Client: The target is N-acetyl-gamma-glutamyl-phosphate reductase from Gammaproteobacteria, possibly just one domain of it.

Target sequence: MLNTLIVGASGYAGAELVTYVNRHPHMNITALTVSAQSNDAGKLISDLHPQLKGIVDLPLQPMSDISEFSPGVDVVFLATAHEVSHDLAPQFLEAGCVVFRPFRRVSC

Starting antibody Fv, numbered sequentially along each chain: VH: DVKLVESGGGLVKPGGSLKLSCAASGFTFSDYDMSWVRQTPEKRLEWVAIIYAVRGKIYYSDSVKGRFTISRDNAKNTLYLQMSSLKSEDTAMYYCTRDQRRRGSNGYEYYWGQGTSVTVSS VL: DIQMTQSPASLSASVGETVTITCRASGNLNYRVAWYQQKQGKSPQLLVYNGLSLADGVPSRFSGSGSGTQYSLKINSLQPEDFGSYYCQHYGGKSYTFGGGTKLEIK

Modelled complex:
């Protein structure tokens, strides 16, 4: 079982990843994060995306330091803008996490 | 069902050593972060140590760092706490805890054992 | 390290009253807060996690609230089974800190 963090979880891409990880037989959602400045901090993902009510009712947590999350995390999905993903990916890799950037080139 | 059973507590003199064990059952032990938490005679709760399932990362409270060692044996489903250089301040009930969120639910699971008593006294 | 101050240390209340227990921290807790109930002779039981979320099987009269450095546990319409001790906890990843506890007694 892989402990999975979804960063930038509040948008449509984040909700898609939440659905994917929730159904995955080998992944577990450890936390959902947003930027420290997000107006969505403290809201449930299911309040923003009603299709998740009763399925994934996890809060969106502000992330100010990756070390609050990284020790217990195997896999990180960066559902953030390119510049934010570029800054965060090396930090999570240094901490020993596997990092995915689902918005990297999707065409062949 | 989930069961955590601590053992190895007892009476020990200051400067002495003890090794606590926590036998786990009812879940896939190797998938979960495990912790020790103690409760003092004054009823304060104090975190002692955590060992993460992922990459085996270990962290200690400052009060026990250098004196206590947390470890796990995933083949035996057992968590350990090796305590050395014991002080009167280490007198407490020691609880084993399973510290990981359940996948795909709106629930958070956090299980405590019944505890094992450690008394450090002359 | 984050320091936690829990208040009040003890509280007397009657069945049916509403009470609030508060934890204040020396730094931002980022919703990484749990609340526990401990009854005499038993291990602690989880009530609230992630600051706001009610654990499975916990009555809806319990609720968590807060942000930043201050989080609260509210108990509406106290029942006889709600008397006992309550603890907040910050789970910071590399360190974990409990509040000093609140003993809730029947008036």
């Amino acid at each position: 079982m892989l402990n999975t963090l979804i960063v930038g979880a509040s948008g449509y891409a984040g909700a898609e990843l939440v659905t994917y990880v929730n159904r995955h037989p080998h992944m577990n959602i450890t936390a959902l994060t947003v930027s420290a400045q997000s107006n969505d901090a403290g809201k449930l993902i299911s309040d923003l995306h009603p299709q998740l009510k009763g399925i994934v009712d996890l809060p969106l947590q502000p992330m100010s330091d990756i070390s609050e999350f990284s020790p217990g995390v195997d896999v990180v999905f960066l559902a953030t803008a390119h510049e934010v993903s570029h800054d965060l990916a090396p930090q999570f890799l240094e901490a020993g996490c596997v990092v995915f950037r689902p918005f990297r080139r999707v065409s062949c | 069902d989930v069961k955590l059973v601590e053992s190895g507590g007892g009476l020990v003199k200051p400067g002495g050593s003890l090794k606590l064990s926590c036998a786990a059952s009812g879940f896939t032990f190797s998938d979960y972060d495990m912790s020790w938490v103690r409760q003092t005679p004054e009823k304060r709760l104090e975190w002692v140590a955590i060992i993460y399932a992922v990459r085996g990362k270990i962290y200690y409270s400052d009060s026990v760092k250098g004196r206590f060692t947390i470890s796990r044996d995933n083949a035996k489903n057992t968590l350990y706490l090796q305590m050395s250089s014991l002080k009167s301040e280490d007198t407490a009930m020691y609880y084993c805890t399973r510290d990981q969120r359940r996948r795909g639910s709106n629930g958070y699971e956090y299980y405590w054992g019944q505890g094992t008593s450690v008394t450090v006294s002359s | 390290d984050i320091q936690m101050t829990q208040s009040p240390a003890s509280l007397s209340a009657s069945v049916g009253e509403t009470v609030t227990i508060t934890c204040r921290a020396s730094g931002n807790l980022n919703y990484r807060v749990a609340w526990y109930q401990q009854k005499q002779g038993k291990s602690p039981q989880l009530l609230v996690y992630n600051g706001l979320s009610l654990a499975d099987g916990v009555p809806s009269r319990f609720s968590g609230s807060g942000s930043g450095t201050q989080y609260s546990l509210k108990i509406n319409s106290l029942q006889p089974e709600d008397f006992g001790s309550y603890y907040c906890q910050h789970y910071g990843g590399k360190s974990y800190t409990f509040g000093g506890g609140t003993k809730l007694e029947i008036k």

Consultant: The structures and binding effects here are a prediction model's presumably reasonable guesses, not measurements.

Client: What does G to R at light position 92 do? The glycine, in CDR-L3, only grazes target S67 and E68.

Consultant: The mutant is a poorer predicted binder. The arginine forms a salt bridge with target E68, but light Y31 loses target A41 and light R32 loses target F69. Making room for it may cost more than the charge pair returns.

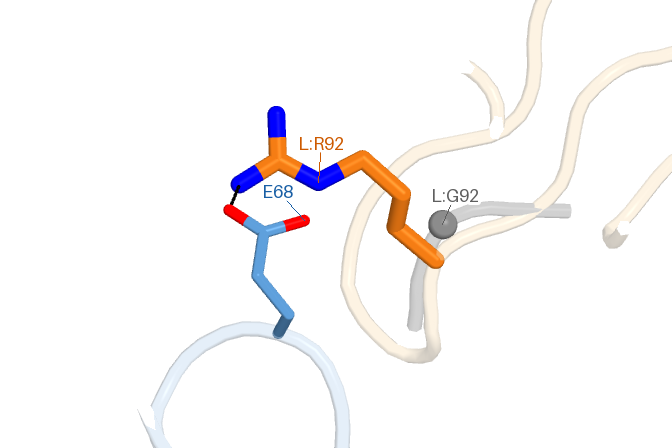
G to R at light 92 beside target E68, with the old side chain gray (overlaid on the new pose), the new one orange and the target blue. These views use one predicted model apiece and draw its polar contacts as dashes; the text counts only contacts that most of the models share.

Client: How about R to G at heavy position 102, with S to L at light position 53? The arginine, in CDR-H3, brushes target N28; the serine, in CDR-L2, brushes target D57 and P59.

Consultant: This comes out ahead in the prediction and becomes the running best. The backbone of heavy G102 hydrogen-bonds to target N28, light L53 rests against target L44 and P59, and heavy S105 gains a bond to the target I55 backbone. Leucine plausibly suits that nonpolar patch, though either edit could be responsible.

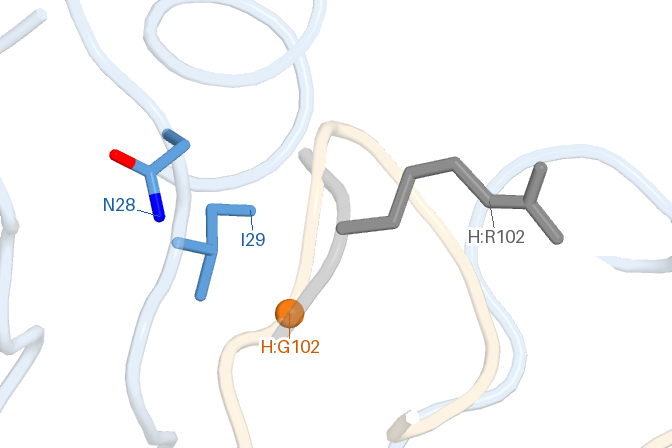
R to G at heavy 102, with target N28 and I29.

Client: Suppose we make N to L at light position 50 and L to R at light position 53. Both old residues lie against target P59, and the leucine also meets target L44.

Consultant: The prediction is about level, so the running best stays. Both new residues still touch P59. Light R53 trades L44 for a hydrogen bond to the target D57 backbone, and heavy S105 loses its bond. Gains and losses may cancel.

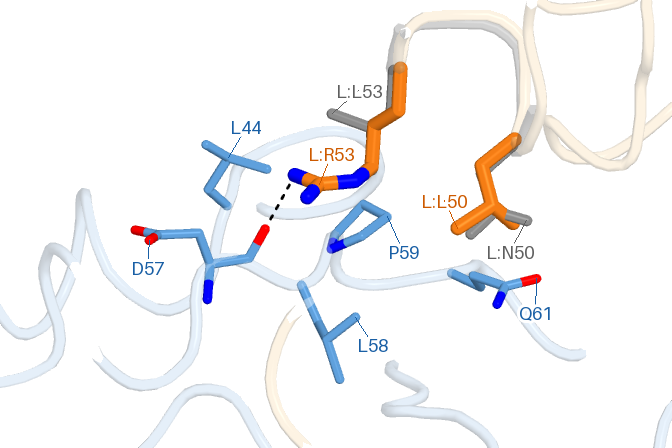
N to L at light 50 and L to R at light 53, near target L44, D57 and P59.

Client: And G to V at heavy position 102, with Y to T at light position 31? The glycine has its backbone bond to target N28, while the CDR-L1 tyrosine covers target A41, G42 and P62.

Consultant: Predicted binding is essentially unchanged, and neither edit is kept. Heavy V102 exchanges the bond for contact with target T30 and L58, while light T31 reaches only P62. The valine's packing may offset the missing ring.

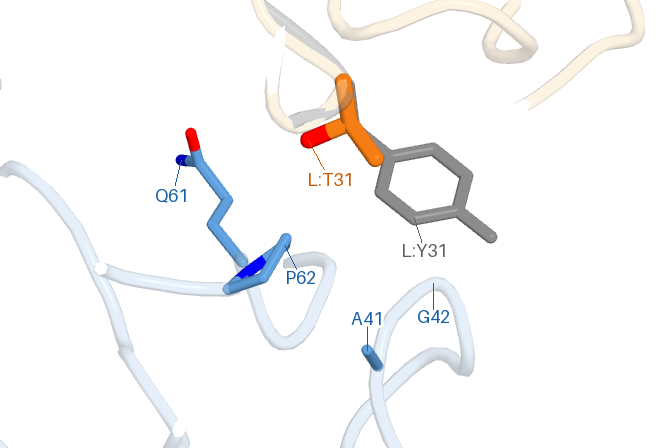
Y to T at light 31, with target A41, G42 and P62.

Client: What about Y to E at that same light position 31, plus L to F at light position 52? The leucine sits against target G42, as the tyrosine does.

Consultant: That is a far poorer predicted binder. The model cannot place it reliably, so there are no contacts to interpret. A charge against nonpolar surface or crowding by the phenylalanine could be at fault.

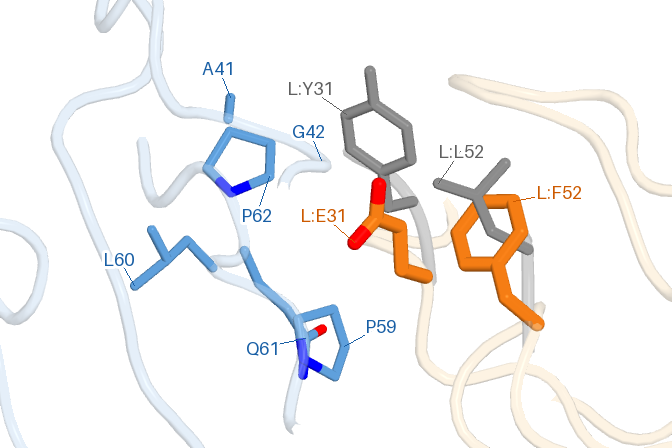
Y to E at light 31 and L to F at light 52, near target A41, G42 and P62.

Client: Take Y to N at heavy position 59, with G to R at light position 92. The CDR-H2 tyrosine leans on target P71, and the glycine skims target S67 and E68.

Consultant: It comes out far behind in the prediction, with no dependable binding pose. The arginine has already been unfavorable alone; removing an aromatic partner for the proline may add to the damage.

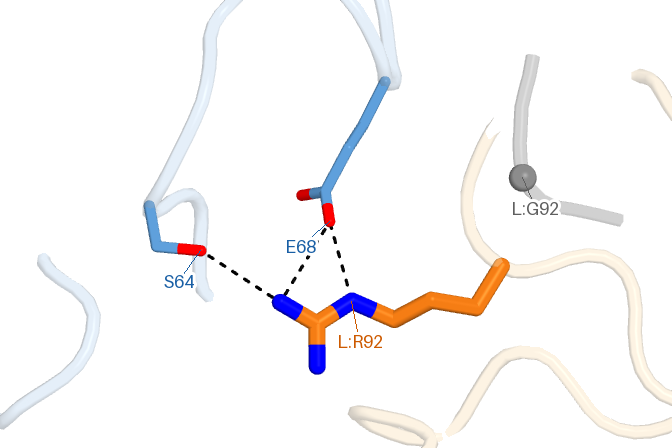
G to R at light 92, with target S64 and E68.

Client: How do V to P at heavy position 54 and L to I at light position 52 fare? The CDR-H2 valine lies along target G72, V73 and D74, and the leucine against target G42.

Consultant: They make a poorer predicted binder. The proline loses V73, the isoleucine hardly reaches G42, and heavy S105 loses its bond. Both replacements are nonpolar, so shape is the likelier problem.

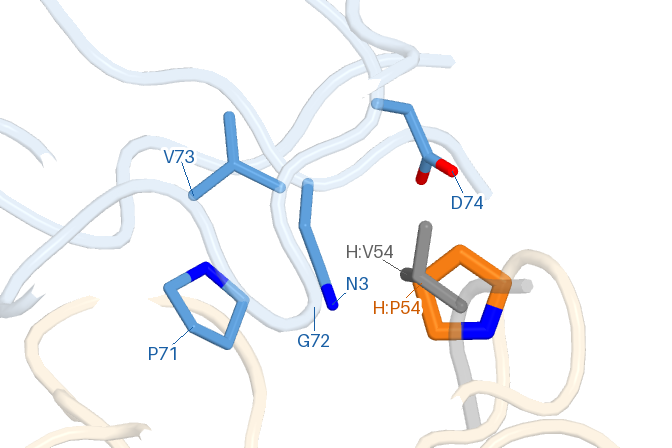
V to P at heavy 54, with target G72, V73 and D74.

Client: What happens with R to E at heavy position 55? This CDR-H2 arginine hydrogen-bonds to the backbone of target S70, V73, A95 and G96, and lies against G96.

Consultant: The prediction puts it far behind. The glutamate makes no lasting contact, the pose shifts, and heavy V54 leaves target G72 and V73. Arginine can donate hydrogen bonds to several backbone carbonyls at once and glutamate cannot, so an anchor appears to be lost.

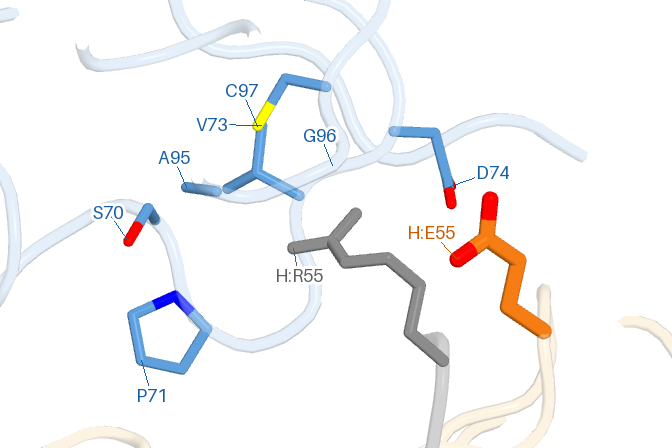
R to E at heavy 55, with target S70, V73, A95 and G96.

Client: And Y to L at light position 91? This CDR-L3 tyrosine has no consistent contact with the target.

Consultant: We get a better predicted binder, which becomes the running best. The leucine has no consistent contact either, and heavy S105 loses its bond to target I55, so the contacts don't explain the gain. The loop may simply sit more favorably.

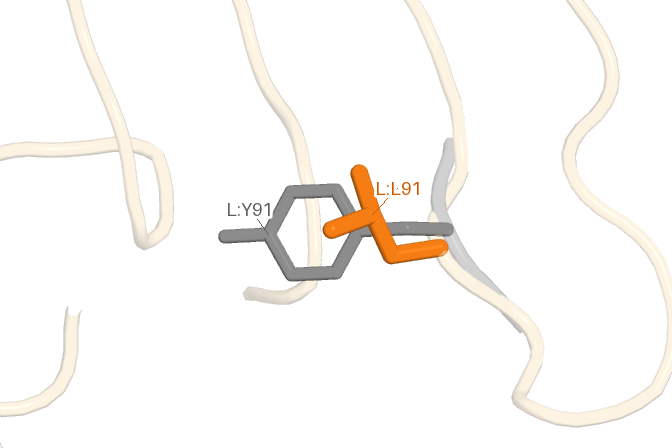
Y to L at light 91, with no target residue close enough to draw.

Client: Consider A to V at heavy position 53 and N to S at light position 30. The alanine has no regular target contact; the CDR-L1 asparagine touches target P62 and hydrogen-bonds to S64 and E68.

Consultant: The mutant comes out ahead in the prediction, and both edits join the running best. Heavy V53 stays off the target, while light S30 touches P62 and bonds to its backbone. Light H90 gains a bond to target E68 and light K94 meets target P71, though light Y31 loses target A41. The smaller serine may let CDR-L3 settle in, but the valine could contribute indirectly.

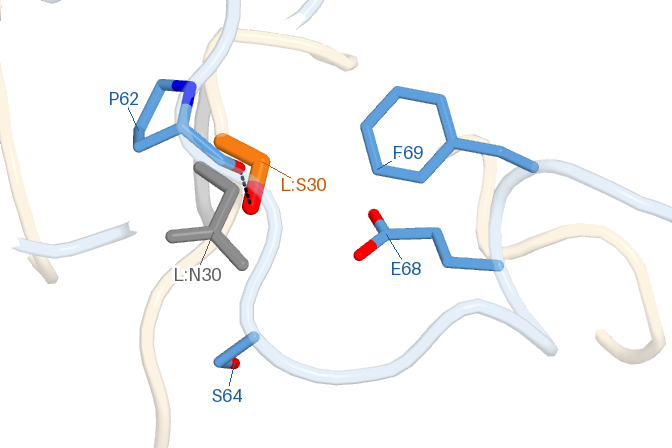
N to S at light 30, with target P62, S64 and E68.

Client: What of V to P at heavy position 54, with S back to N at light position 30? The valine spans target G72 to D74, and the serine holds the target P62 backbone.

Consultant: This one is a much poorer predicted binder. Light N30 adds bonds to target Q61 and E68, but the proline now touches target L2 instead. Heavy R55 gains a salt bridge to target D74 while losing its bonds to S70 and A95. Proline may distort CDR-H2, although it is never tested alone.

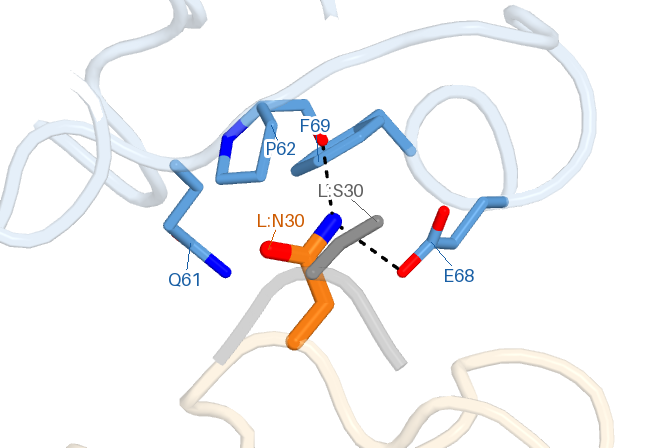
S to N at light 30, with target Q61, P62 and E68.

Client: How does N to P at light position 50 do? In the running best, that CDR-L2 asparagine rests on target P59 and hydrogen-bonds to Q61.

Consultant: It falls far behind in the prediction. The proline only grazes Q61. Despite some new contacts elsewhere, light S30 leaves target P62 and heavy R101 loses a bond to target N3. Since leucine is tolerated here in a paired edit, proline's backbone constraint seems a likelier cause than lost polarity.

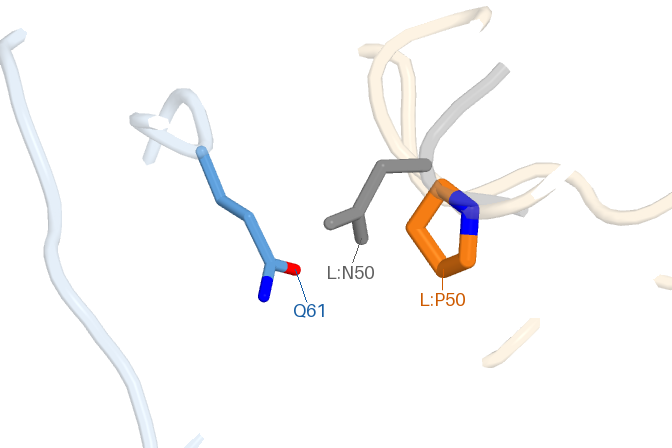
N to P at light 50 beside target Q61, with the old binder overlaid on the new pose.

Client: Take S to A at heavy position 105, with G to L at light position 92. The CDR-H3 serine just reaches target L58, and the glycine brushes target S67 and E68.

Consultant: The pair comes out behind in the prediction. The alanine has no stable contact, while the leucine presses against target E68 and F69. New bonds form nearby, but heavy R55 loses its bond to target S70, heavy R101 to target N3, and light R32 to the target E68 backbone. Bulk at light 92 may displace established contacts.

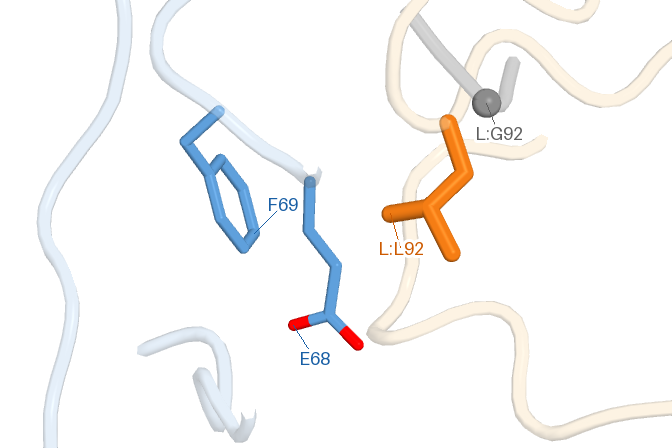
G to L at light 92, with target E68 and F69.

Client: What about R to Y at heavy position 55, where the arginine bonds to the backbone of target S70, V73, A95 and G96?

Consultant: The result is a poorer predicted binder. Tyrosine keeps only the bond and packing with G96, while heavy K57 picks up the target A95 backbone. A lone hydroxyl apparently replaces just part of the arginine's network.

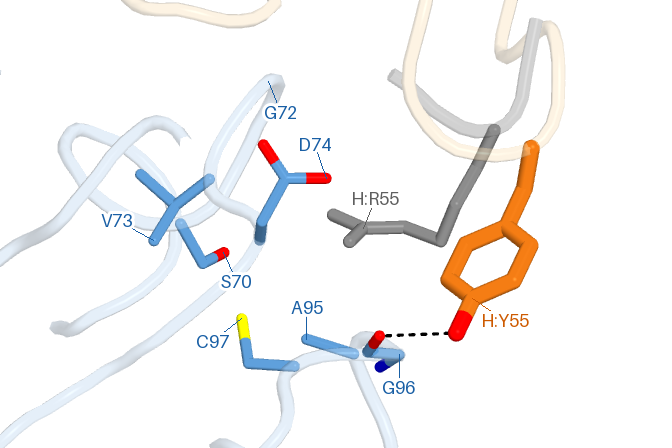
R to Y at heavy 55, with target S70, V73, A95 and G96.

Client: And N to F at light position 50, with K to F at light position 94? The asparagine contacts target P59 and Q61; the CDR-L3 lysine lies against target P71.

Consultant: The prediction leaves this mutant far behind. Light F50 touches both residues but cannot form the Q61 hydrogen bond, light F94 meets target S67 instead of P71, and light H90 loses its bond to target E68. Either ring may be too bulky.

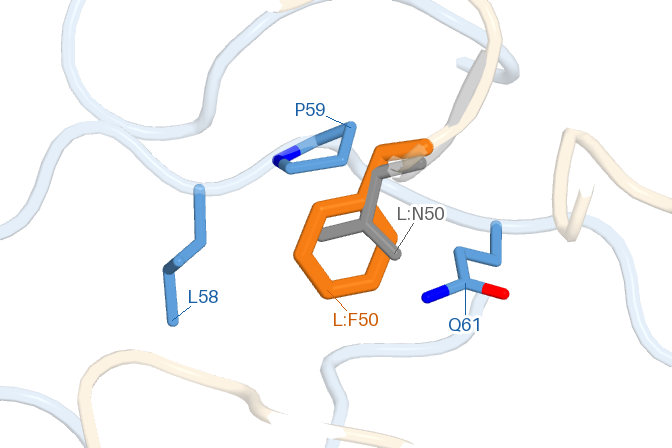
N to F at light 50, with target P59 and Q61.

Client: Suppose we make Y to D at heavy position 59 and S to A at light position 30. The tyrosine now only skims target P71, and the serine bonds to the target P62 backbone.

Consultant: That gives a poorer predicted binder. The aspartate makes no persistent contact, and the alanine touches P62 without bonding. Heavy R55 loses its bonds to target S70 and V73, and heavy R101 its bond to target N3. The missing hydroxyl or the new charge could be responsible.

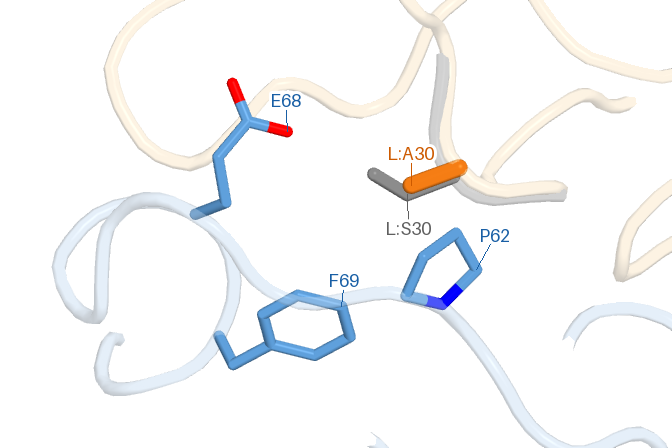
S to A at light 30, with target P62, E68 and F69.

Client: What do G to Y at light position 92 and G to F at light position 93 do? Both glycines graze target S67 and E68, and the second also P71.

Consultant: They come out far behind in the prediction. The tyrosine meets E68, and the phenylalanine S67 and P71. However, light R32 stops packing against E68, and the bonds from heavy R55 to target S70 and heavy R101 to target N3 disappear. The loop probably needs to stay small or flexible here.

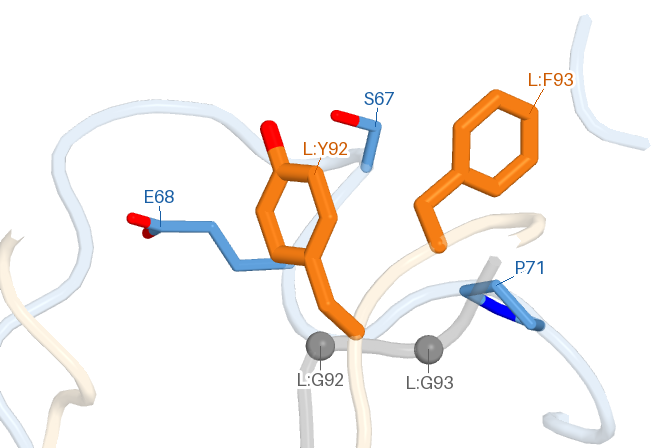
G to Y at light 92 and G to F at light 93, with target S67, E68 and P71.

Client: Which design is best overall, and what does this target want?

Consultant: The best carries A to V at heavy position 53, R to G at heavy 102, N to S at light 30, S to L at light 53 and Y to L at light 91. It is a far better predicted binder than the start, with a confidently modelled interface.

Its sequence: VH: DVKLVESGGGLVKPGGSLKLSCAASGFTFSDYDMSWVRQTPEKRLEWVAIIYVVRGKIYYSDSVKGRFTISRDNAKNTLYLQMSSLKSEDTAMYYCTRDQRGRGSNGYEYYWGQGTSVTVSS VL: DIQMTQSPASLSASVGETVTITCRASGNLSYRVAWYQQKQGKSPQLLVYNGLLLADGVPSRFSGSGSGTQYSLKINSLQPEDFGSYYCQHLGGKSYTFGGGTKLEIK

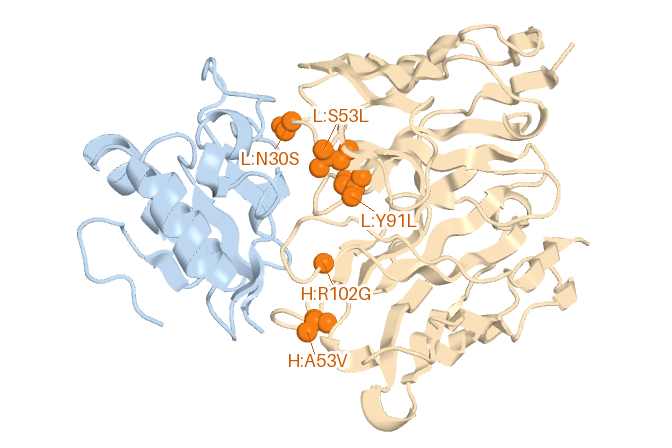
The final complex, with the target pale blue, the binder pale orange and the changed side chains as orange spheres.

Consultant: The predictions most clearly favor arginine at heavy 55, bonding to the target backbone at S70, V73, A95 and G96. Beside it, heavy Y52 and V54 supply aromatic and compact nonpolar cover for target P71 to D74. Heavy R101 bonds to target N3, and heavy G102 to target N28.

On the light chain, they favor a small hydrogen-bond donor at 30 for target P62, with R32 and H90 engaging target E68. N50 suits target P59 and Q61, Y31 covers target G42 and P62, and K94 meets target P71. Leucine is favored at light 91 despite making no steady contact.

They disfavor replacing light G92, putting glutamate or tyrosine at heavy 55, and proline at light 50. On paired evidence only, they also disfavor proline at heavy 54, losing heavy Y59, glutamate at light 31, and phenylalanine at light 50, 52, 93 or 94. Added contacts tend not to help in these predictions when they cost established ones.